Designing a nanobody against a Hyalangium thioredoxin

A binder for this site had to fit a chemically mixed surface, where an exposed tryptophan, a cysteine and several prolines lay among charged side chains and loops with accessible backbone. Covering nonpolar groups is generally rewarded, but covering polar ones strips away their water and requires new partners in its place. The target was a thioredoxin family protein from Hyalangium, possibly a single domain of it, and the binder was a 126-residue nanobody. No design was made or assayed, and all structures and binding effects here are predictions.

Target sequence: MSGKPQEVNGEALARAVASSPVPVLVDLWAPWCAPCRAATPVVEAVGKAQAGRLLVLKLNTDEHPQAASALGVRGIPTFVVYAQGREVARRSGLMPRAEMERWVMEAQGGSAGMRT

Starting nanobody: QVQLVESGGGSVQAGGSLRLSCAASGNTFSIYGMGWFRQAPGKEREGVAALDRNSGTTYYADSVKGRFTVSLDNAKNTVYLQMNSLKPEDTALYYCAALALRYYSSTGSPYSEFYWGQGTQVTVSA

This is the structural model for those sequences.
């Protein structure tokens, strides 16, 4: 896996979460959302740094409103980590790369990575 | 707190035009994006057009490109949707939406919060 974020719809997201042998990081975003655009290079860098160990997906909430609603997204960007088919962490808002890397790693280890 | 009030909806025959307006009031300083969504009976709400106040960048659904134009009057905190060459499939309840920049107090992390109007009906007859 290249670690590049992959654009998905709700069905593709569900399939990836169910079948992925590695944790999945999902970036829920919209093109007109300024913090979401600022997060794009951060998500790309995290995915690249963890290529082969993390699957990174992006879901455009403007294009896939039913999937966004089903996930209960209230503010964007929202990031969700899945492991072994289950949501293990969720966090909203732009964060620096080092913070996202730590948060994703903590989520994989079963520690609550959303504490501040 | 932001309130959005839409106006300009109505009935028009196919090929006609309408102009929607949405005035924002309240704590509008943090609003950086304004736009329009629509929901037809039995369908999901979908994005139609949006505008970033800072860059002036506009966003359009493919189904409305070339027919609809979004614009902003900053002095009035009002976003407009000029809808030309209307088709029966444009019939929907049109919602104004705004994105406000917010910060989580615990982390200082910026995020965007949506605000929604109550909607204005657009009906396009064949």
């Amino acid at each position: 896996m290249s670690g590049k974020p992959q654009e998905v719809n709700g069905e593709a997201l569900a399939r990836a979460v169910a079948s992925s042998p590695v944790p999945v990081l999902v970036d829920l975003w919209a093109p007109w959302c300024a913090p979401c655009r600022a997060a794009t290079p951060v998500v790309e860098a995290v995915g690249k740094a963890q290529a082969g160990r993390l699957l990174v997906l992006k879901l455009n909430t403007d294009e896939h409103p039913q999937a966004a609603s089903a996930l209960g997204v209230r503010g964007i960007p929202t990031f969700v980590v899945y492991a072994q088919g289950r949501e293990v962490a969720r966090r909203s808002g732009l964060m620096p790369r080092a913070e996202m890397e730590r948060w994703v790693m903590e989520a994989q280890g079963g520690s609550a990575g959303m504490r501040t | 707190q932001v309130q959005l009030v839409e106006s300009g909806g109505g009935s028009v025959q196919a090929g006609g035009s309408l102009r929607l307006s949405c005035a924002a009031s309240g704590n509008t300083f943090s609003i950086y994006g304004m736009g329009w969504f629509r929901q037809a009976p039995g369908k999901e709400r979908e994005g139609v057009a949006a505008l970033d106040r800072n860059s002036g960048t506009t966003y359009y659904a493919d189904s409305v490109k070339g027919r609809f134009t979004v614009s902003l009057d900053n002095a009035k905190n009002t976003v407009y949707l000029q809808m030309n060459s209307l088709k029966p499939e444009d019939t929907a309840l049109y919602y104004c939406a705004a994105l406000a920049l917010r910060y989580y107090s615990s982390t200082g992390s910026p995020y965007s919060e949506f605000y929604w109007g109550q909607g204005t009906q657009v009906t396009v007859s064949a």

Residues are numbered sequentially along each chain, without an antibody numbering scheme. In the starting model, the target's W32 was surrounded by nanobody F37, A50, Y59, A97, L99 and F114. The nanobody's CDR3 loop also ran past the target's I76 and L94, hydrogen bonding to their backbone. Every mutation below was in the nanobody, and each mutant was built from the best design so far and compared with it.

F114R, in CDR3, was predicted to improve binding. The phenylalanine had rested against the target's W32 and I76. Arginine gave up that packing and lay along the target's T61 and D62, with a hydrogen bond to the threonine and a salt bridge to the aspartate. Pairing with this acidic edge of the site seemed to be worth more than the lost nonpolar contact, and the mutant became the best design so far.

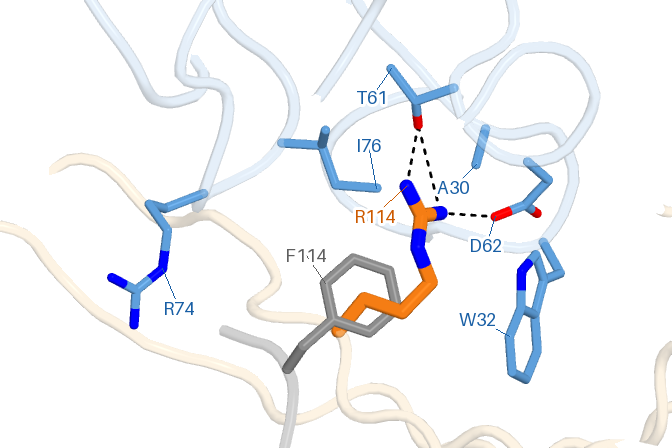
F114R near target W32, T61, D62 and I76, with the old side chain gray, the new one orange and target residues blue. The close-ups each come from a single predicted structure, whose polar contacts are dashed; the text goes by what most predictions agree on, which may be fewer bonds.

With S112D, also in CDR3, the modelled interface deteriorated sharply. The serine's backbone had been hydrogen bonded to the backbone of the target's I76, whereas the mutant could not be placed reliably on the target. Backbone pairing brings the chains close together, and probably left no comfortable place for a larger, charged side chain.

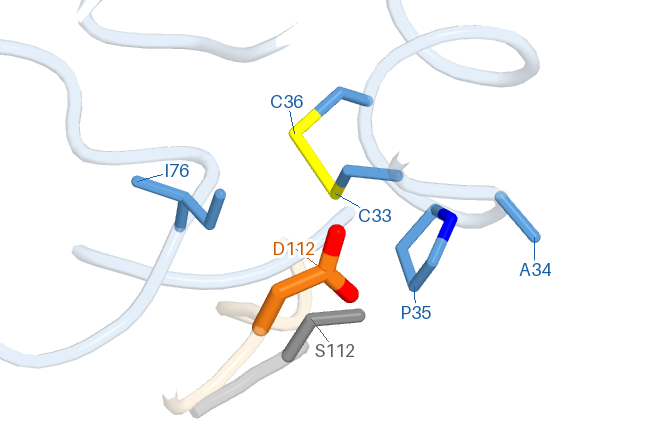
S112D overlaid on the earlier design's pose, near target C33, P35 and I76.

G33K, in CDR1, was computed to be highly unfavorable. The glycine had only grazed the target's W32, and with lysine there no dependable binding mode emerged. A long, charged side chain may have intruded on the space that the tryptophan needed.

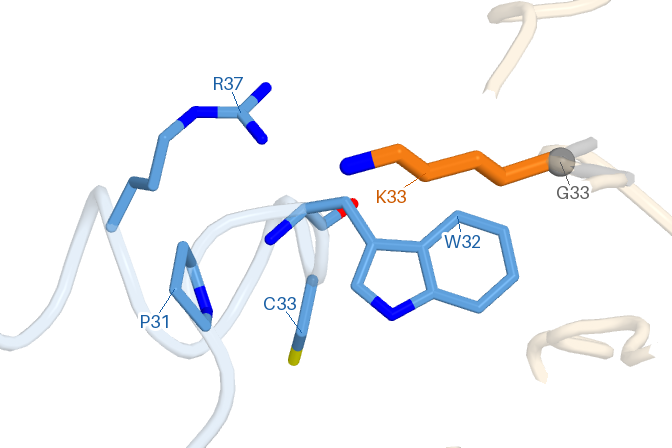
G33K superimposed on the earlier design's pose, beside target P31, W32, C33 and R37.

G35K, another CDR1 mutation, was predicted to impair binding severely. This glycine had also been in faint contact with the target's W32, and the mutant's position on the target was again uncertain. The glycine's value plausibly lay in the room it left for the indole ring.

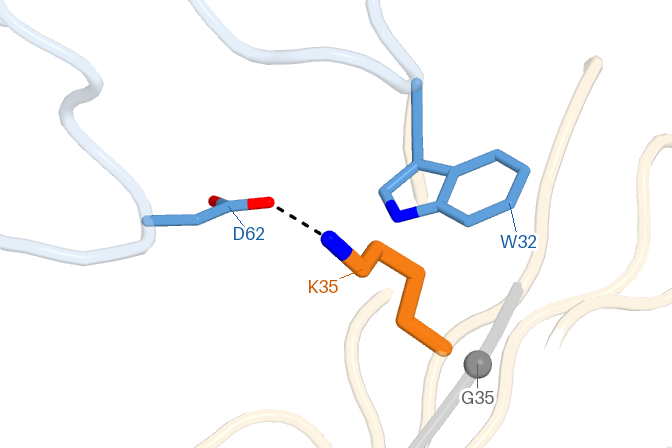
G35K with target W32 and D62.

S109R, in CDR3, underperformed badly in silico. Serine had sat against the target's G93 and hydrogen bonded to the backbone of its L94, but the arginine mutant yielded no trustworthy complex. A short polar side chain can approach a backbone closely, which the much longer arginine probably could not do without displacing the loop.

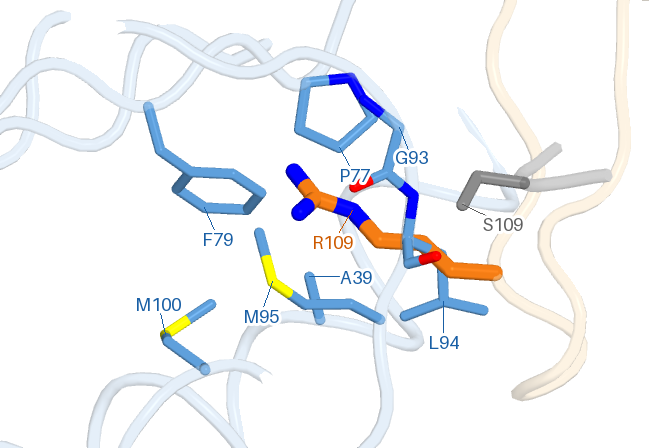
S109R laid onto the earlier design's pose, near target P77, G93, L94 and M95.

R114V was predicted to be very damaging. It removed the arginine that had engaged the target's T61 and D62, and no convincing arrangement of the two proteins remained. Valine could not pair with the aspartate and was presumably too short to pack as the original phenylalanine had.

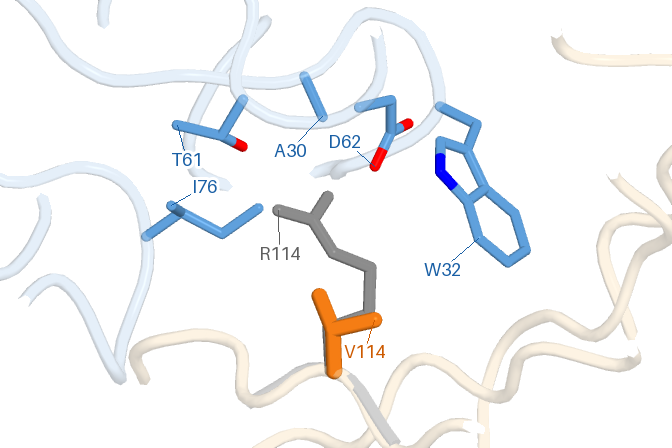
R114V overlaid on the earlier design's pose, with target W32, T61, D62 and I76.

The modelled interface improved with R114K. Lysine kept the salt bridge to the target's D62 but lacked arginine's contacts with T61, and a hydrogen bond from nanobody Y104 to the target's S92 disappeared too. This suggested that the charge pair was the important feature, although the contacts did not explain why lysine did better. K114 was carried forward.

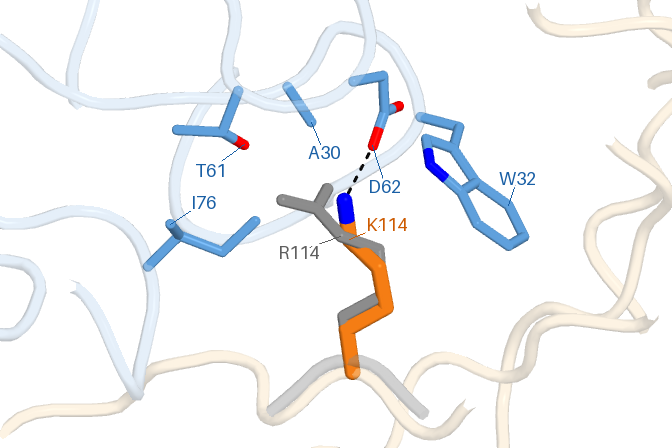
R114K among target W32, T61, D62 and I76.

For A50I, in CDR2, the computed effect was strongly unfavorable. Alanine had packed against the target's W32, while the isoleucine mutant had no well-defined place on the target. Both side chains are nonpolar, so the likely problem was size, with a branched group crowding a space that a methyl had already filled.

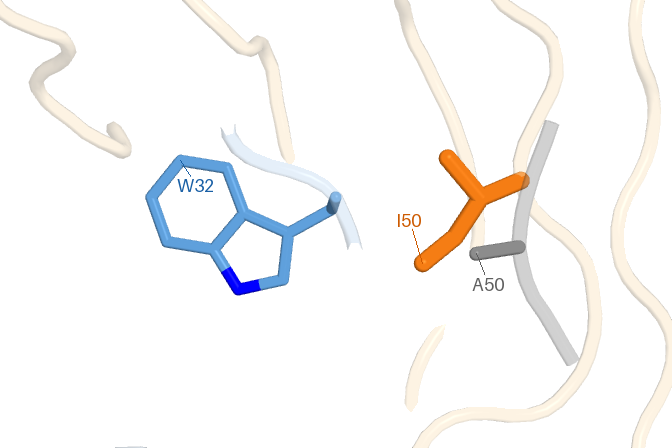
A50I next to target W32.

T107V, in CDR3, was predicted to impair binding substantially. Threonine had just brushed the target's R91, and valine made no persistent contact with the target. The two residues have nearly the same shape, so the hydroxyl may have mattered to the loop or its hydration, but so faint a contact could not account for so large an effect.

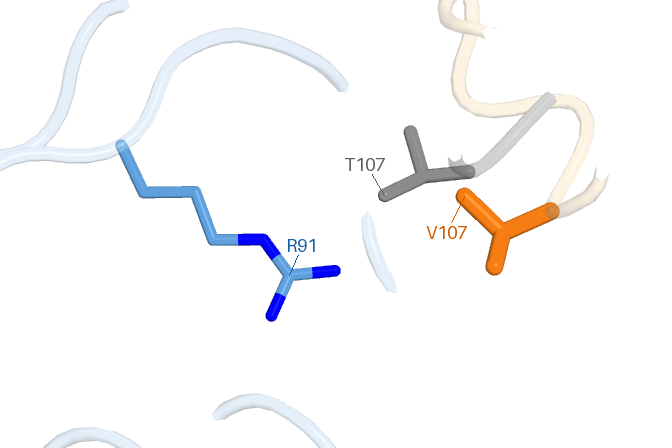
T107V next to target R91.

G33S underperformed in silico, though less severely than lysine at this position. Serine packed against the target's W32, which glycine had scarcely reached, yet the added contact brought no benefit. Even a small side chain may have crowded the tryptophan, or CDR1 may have needed the backbone freedom of glycine.

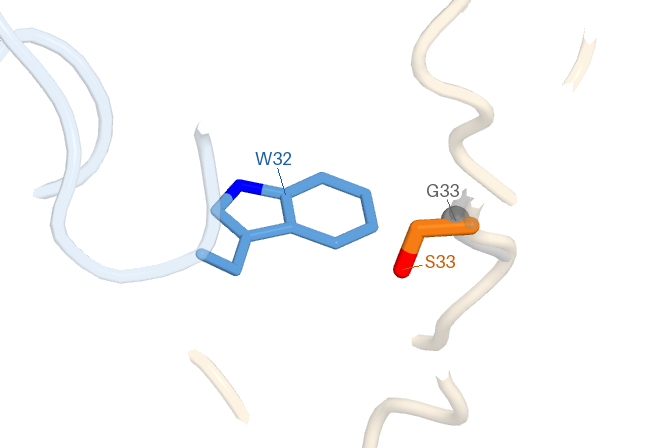
G33S beside target W32.

The modelled interface deteriorated greatly with P110L, in CDR3. In the best design so far, the proline had packed against the target's P35 and L94 and shared a backbone hydrogen bond with L94. Leucine kept that bond and the P35 contact but no longer packed on L94, while nanobody K114 gained a hydrogen bond to the target's T61. Proline's ring probably both fitted the surface and stiffened the loop, roles that a flexible leucine could not fill.

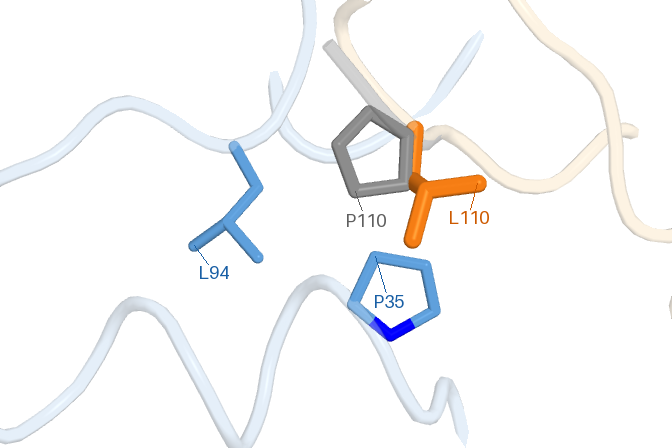
P110L with target P35 and L94.

Y104D, in CDR3, was predicted to be advantageous. Tyrosine had lain against the target's S92 and G93, whereas aspartate had no lasting contact with the target. Nearby, however, nanobody T107 now packed against the target's R91, and nanobody S109 hydrogen bonded to it. Removing the ring may have let the loop settle toward that arginine, perhaps helped by the new negative charge. D104 joined K114 in the best design so far.

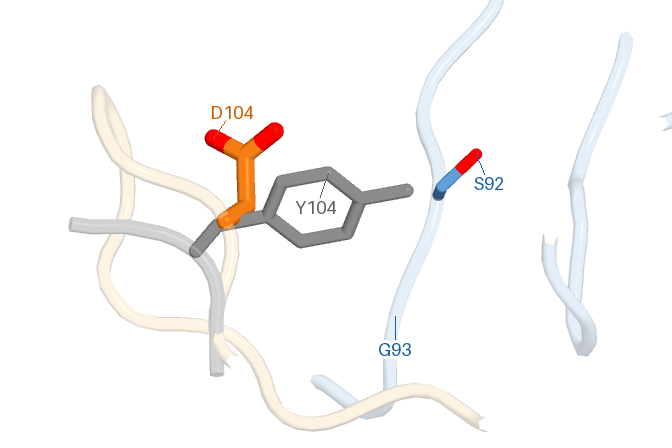
Y104D near target S92 and G93.

E113Y, in CDR3, was computed to be very unfavorable. The glutamate had formed a salt bridge with the target's R74, and with tyrosine in its place the complex could not be modelled with confidence. A bulky neutral ring was apparently no substitute for a carboxylate opposite this arginine.

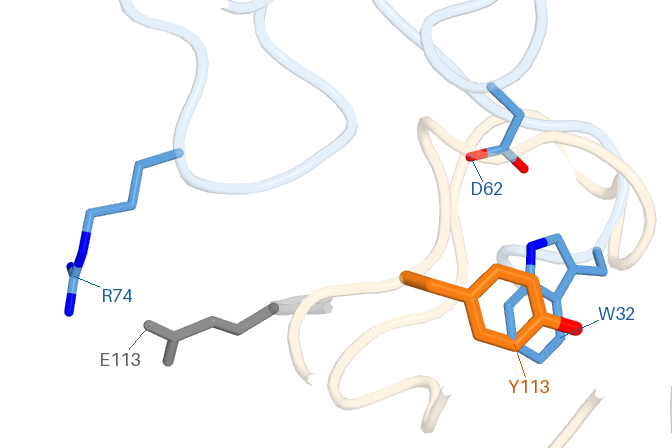
E113Y superimposed on the earlier design's pose, with target W32, D62 and R74.

K114F, which restored the starting residue, underperformed by a wide margin in silico. Phenylalanine recovered its packing against the target's W32 and I76 at the cost of the salt bridge to D62. Lysine and arginine had now each been favored over both phenylalanine and valine, which pointed to positive charge as the property this position needed.

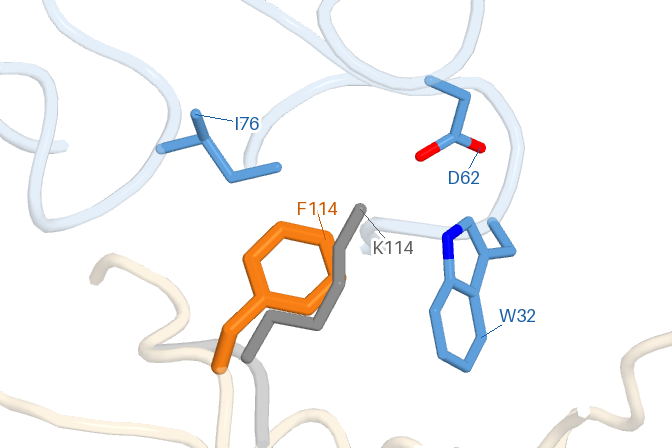
K114F with target W32, D62 and I76.

Y32D, in CDR1, outperformed the best design so far in silico. The nanobody's tyrosine had packed against the target's A34 and hydrogen bonded to its backbone, while aspartate only skimmed the target's A34 and P35. Meanwhile, nanobody Y59 gained packing against the target's P31 and a hydrogen bond to its backbone. The smaller residue may have allowed a shift that seated CDR2 better, so the benefit appeared indirect. D32 was retained alongside D104 and K114.

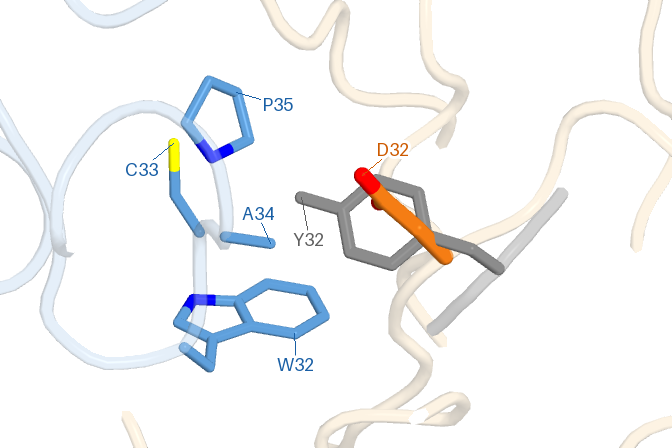
Y32D near target W32, C33, A34 and P35.

G33Y was predicted to be severely damaging. Tyrosine packed against the target's W32, and nanobody P110 picked up contact with the target's P35. However, nanobody F37 came away from the target's W32, E44 from its Q66, and D52 lost a salt bridge to its R37. The ring seemed to have pushed the partners out of register, consistent with the poor showing of lysine and serine in place of this glycine.

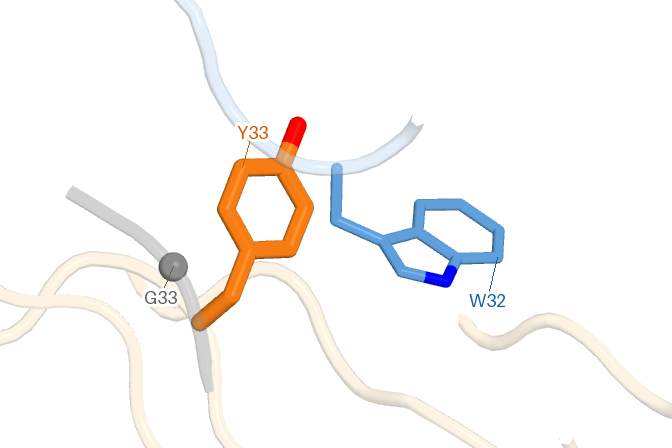
G33Y against target W32.

Y59K, in CDR2, was predicted to impair binding. The tyrosine had packed against the target's P31 and W32 and hydrogen bonded to both the P31 backbone and R37. Lysine kept only a glancing contact with P31. It offered no flat ring for the proline and tryptophan, and its positive charge was probably a poor neighbor for the target's arginine.

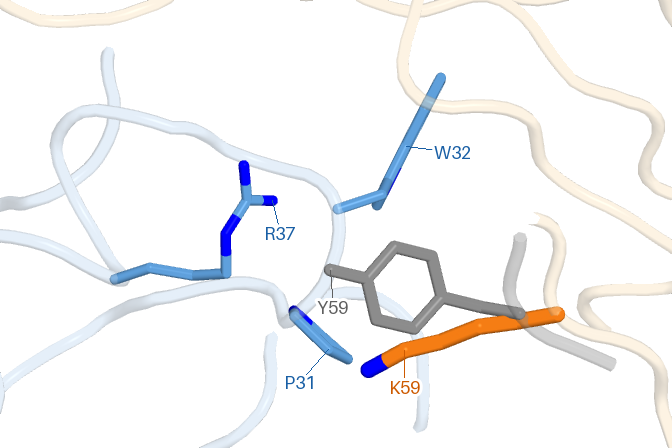
Y59K with target P31, W32 and R37.

With L99I, in CDR3, the modelled interface deteriorated markedly. Isoleucine packed against the target's W32 and C33 as leucine had, and nanobody S112 gained contact with C33. Farther away, nanobody E44 lost the target's Q66, and Y59 lost its packing and hydrogen bond with the target's P31. Moving the branch closer to the backbone may have tilted the nanobody enough to loosen those outlying contacts.

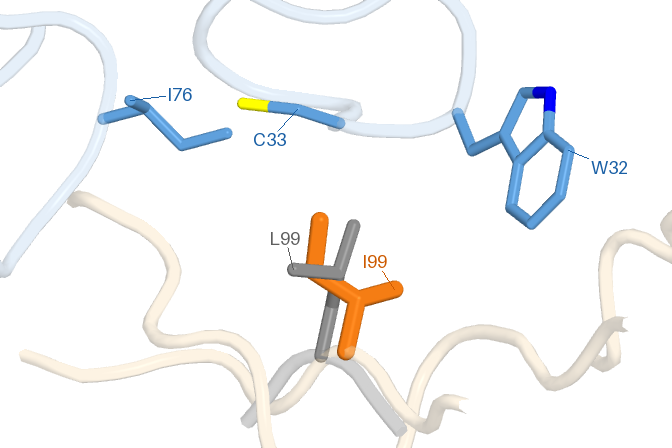
L99I among target W32, C33 and I76.

The best design overall was Y32D+Y104D+F114K, with position 114 having reached lysine by way of arginine. It was predicted to bind far better than the starting nanobody, and its interface was modelled with confidence.

Final nanobody: QVQLVESGGGSVQAGGSLRLSCAASGNTFSIDGMGWFRQAPGKEREGVAALDRNSGTTYYADSVKGRFTVSLDNAKNTVYLQMNSLKPEDTALYYCAALALRYDSSTGSPYSEKYWGQGTQVTVSA

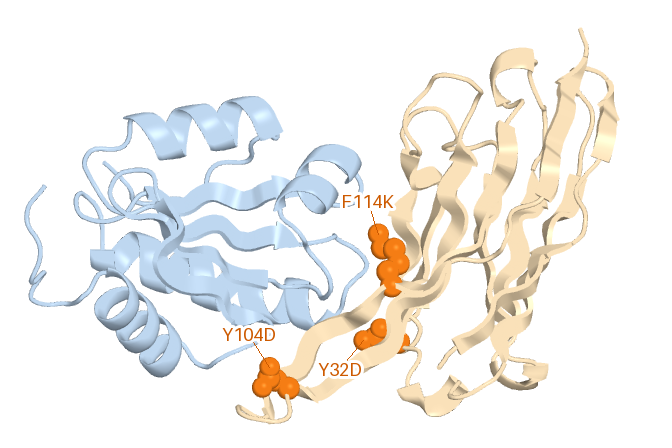
The whole final complex, with the target pale blue, the nanobody pale orange and side chains that differ from the start as orange spheres.

Taken together, the predictions favored a closely fitted pocket for the target's W32, lined by nanobody F37, A50, Y59, A97 and L99. They preferred glycine at nanobody positions 33 and 35, alanine at 50, and leucine over isoleucine at 99. Tyrosine suited position 59, where it could offer both a ring and hydrogen bonding to the target's P31, W32 and R37. Added bulk around the tryptophan was the thing to avoid, even when it created a new contact.

Around that pocket, the models favored complementary charges: a basic residue at nanobody position 114, preferably lysine, for the target's D62, and glutamate at 113 for its R74. Nanobody D52 also paired with the target's R37, though it was never mutated. Where CDR3 met the backbone of the target's I76 and L94, the compact S109, P110 and S112 were preferred to larger replacements, and threonine was preferred to valine at 107, beside the target's R91. At nanobody positions 32 and 104, aspartate was favored over tyrosine despite touching the target less, apparently because other residues could then fit better.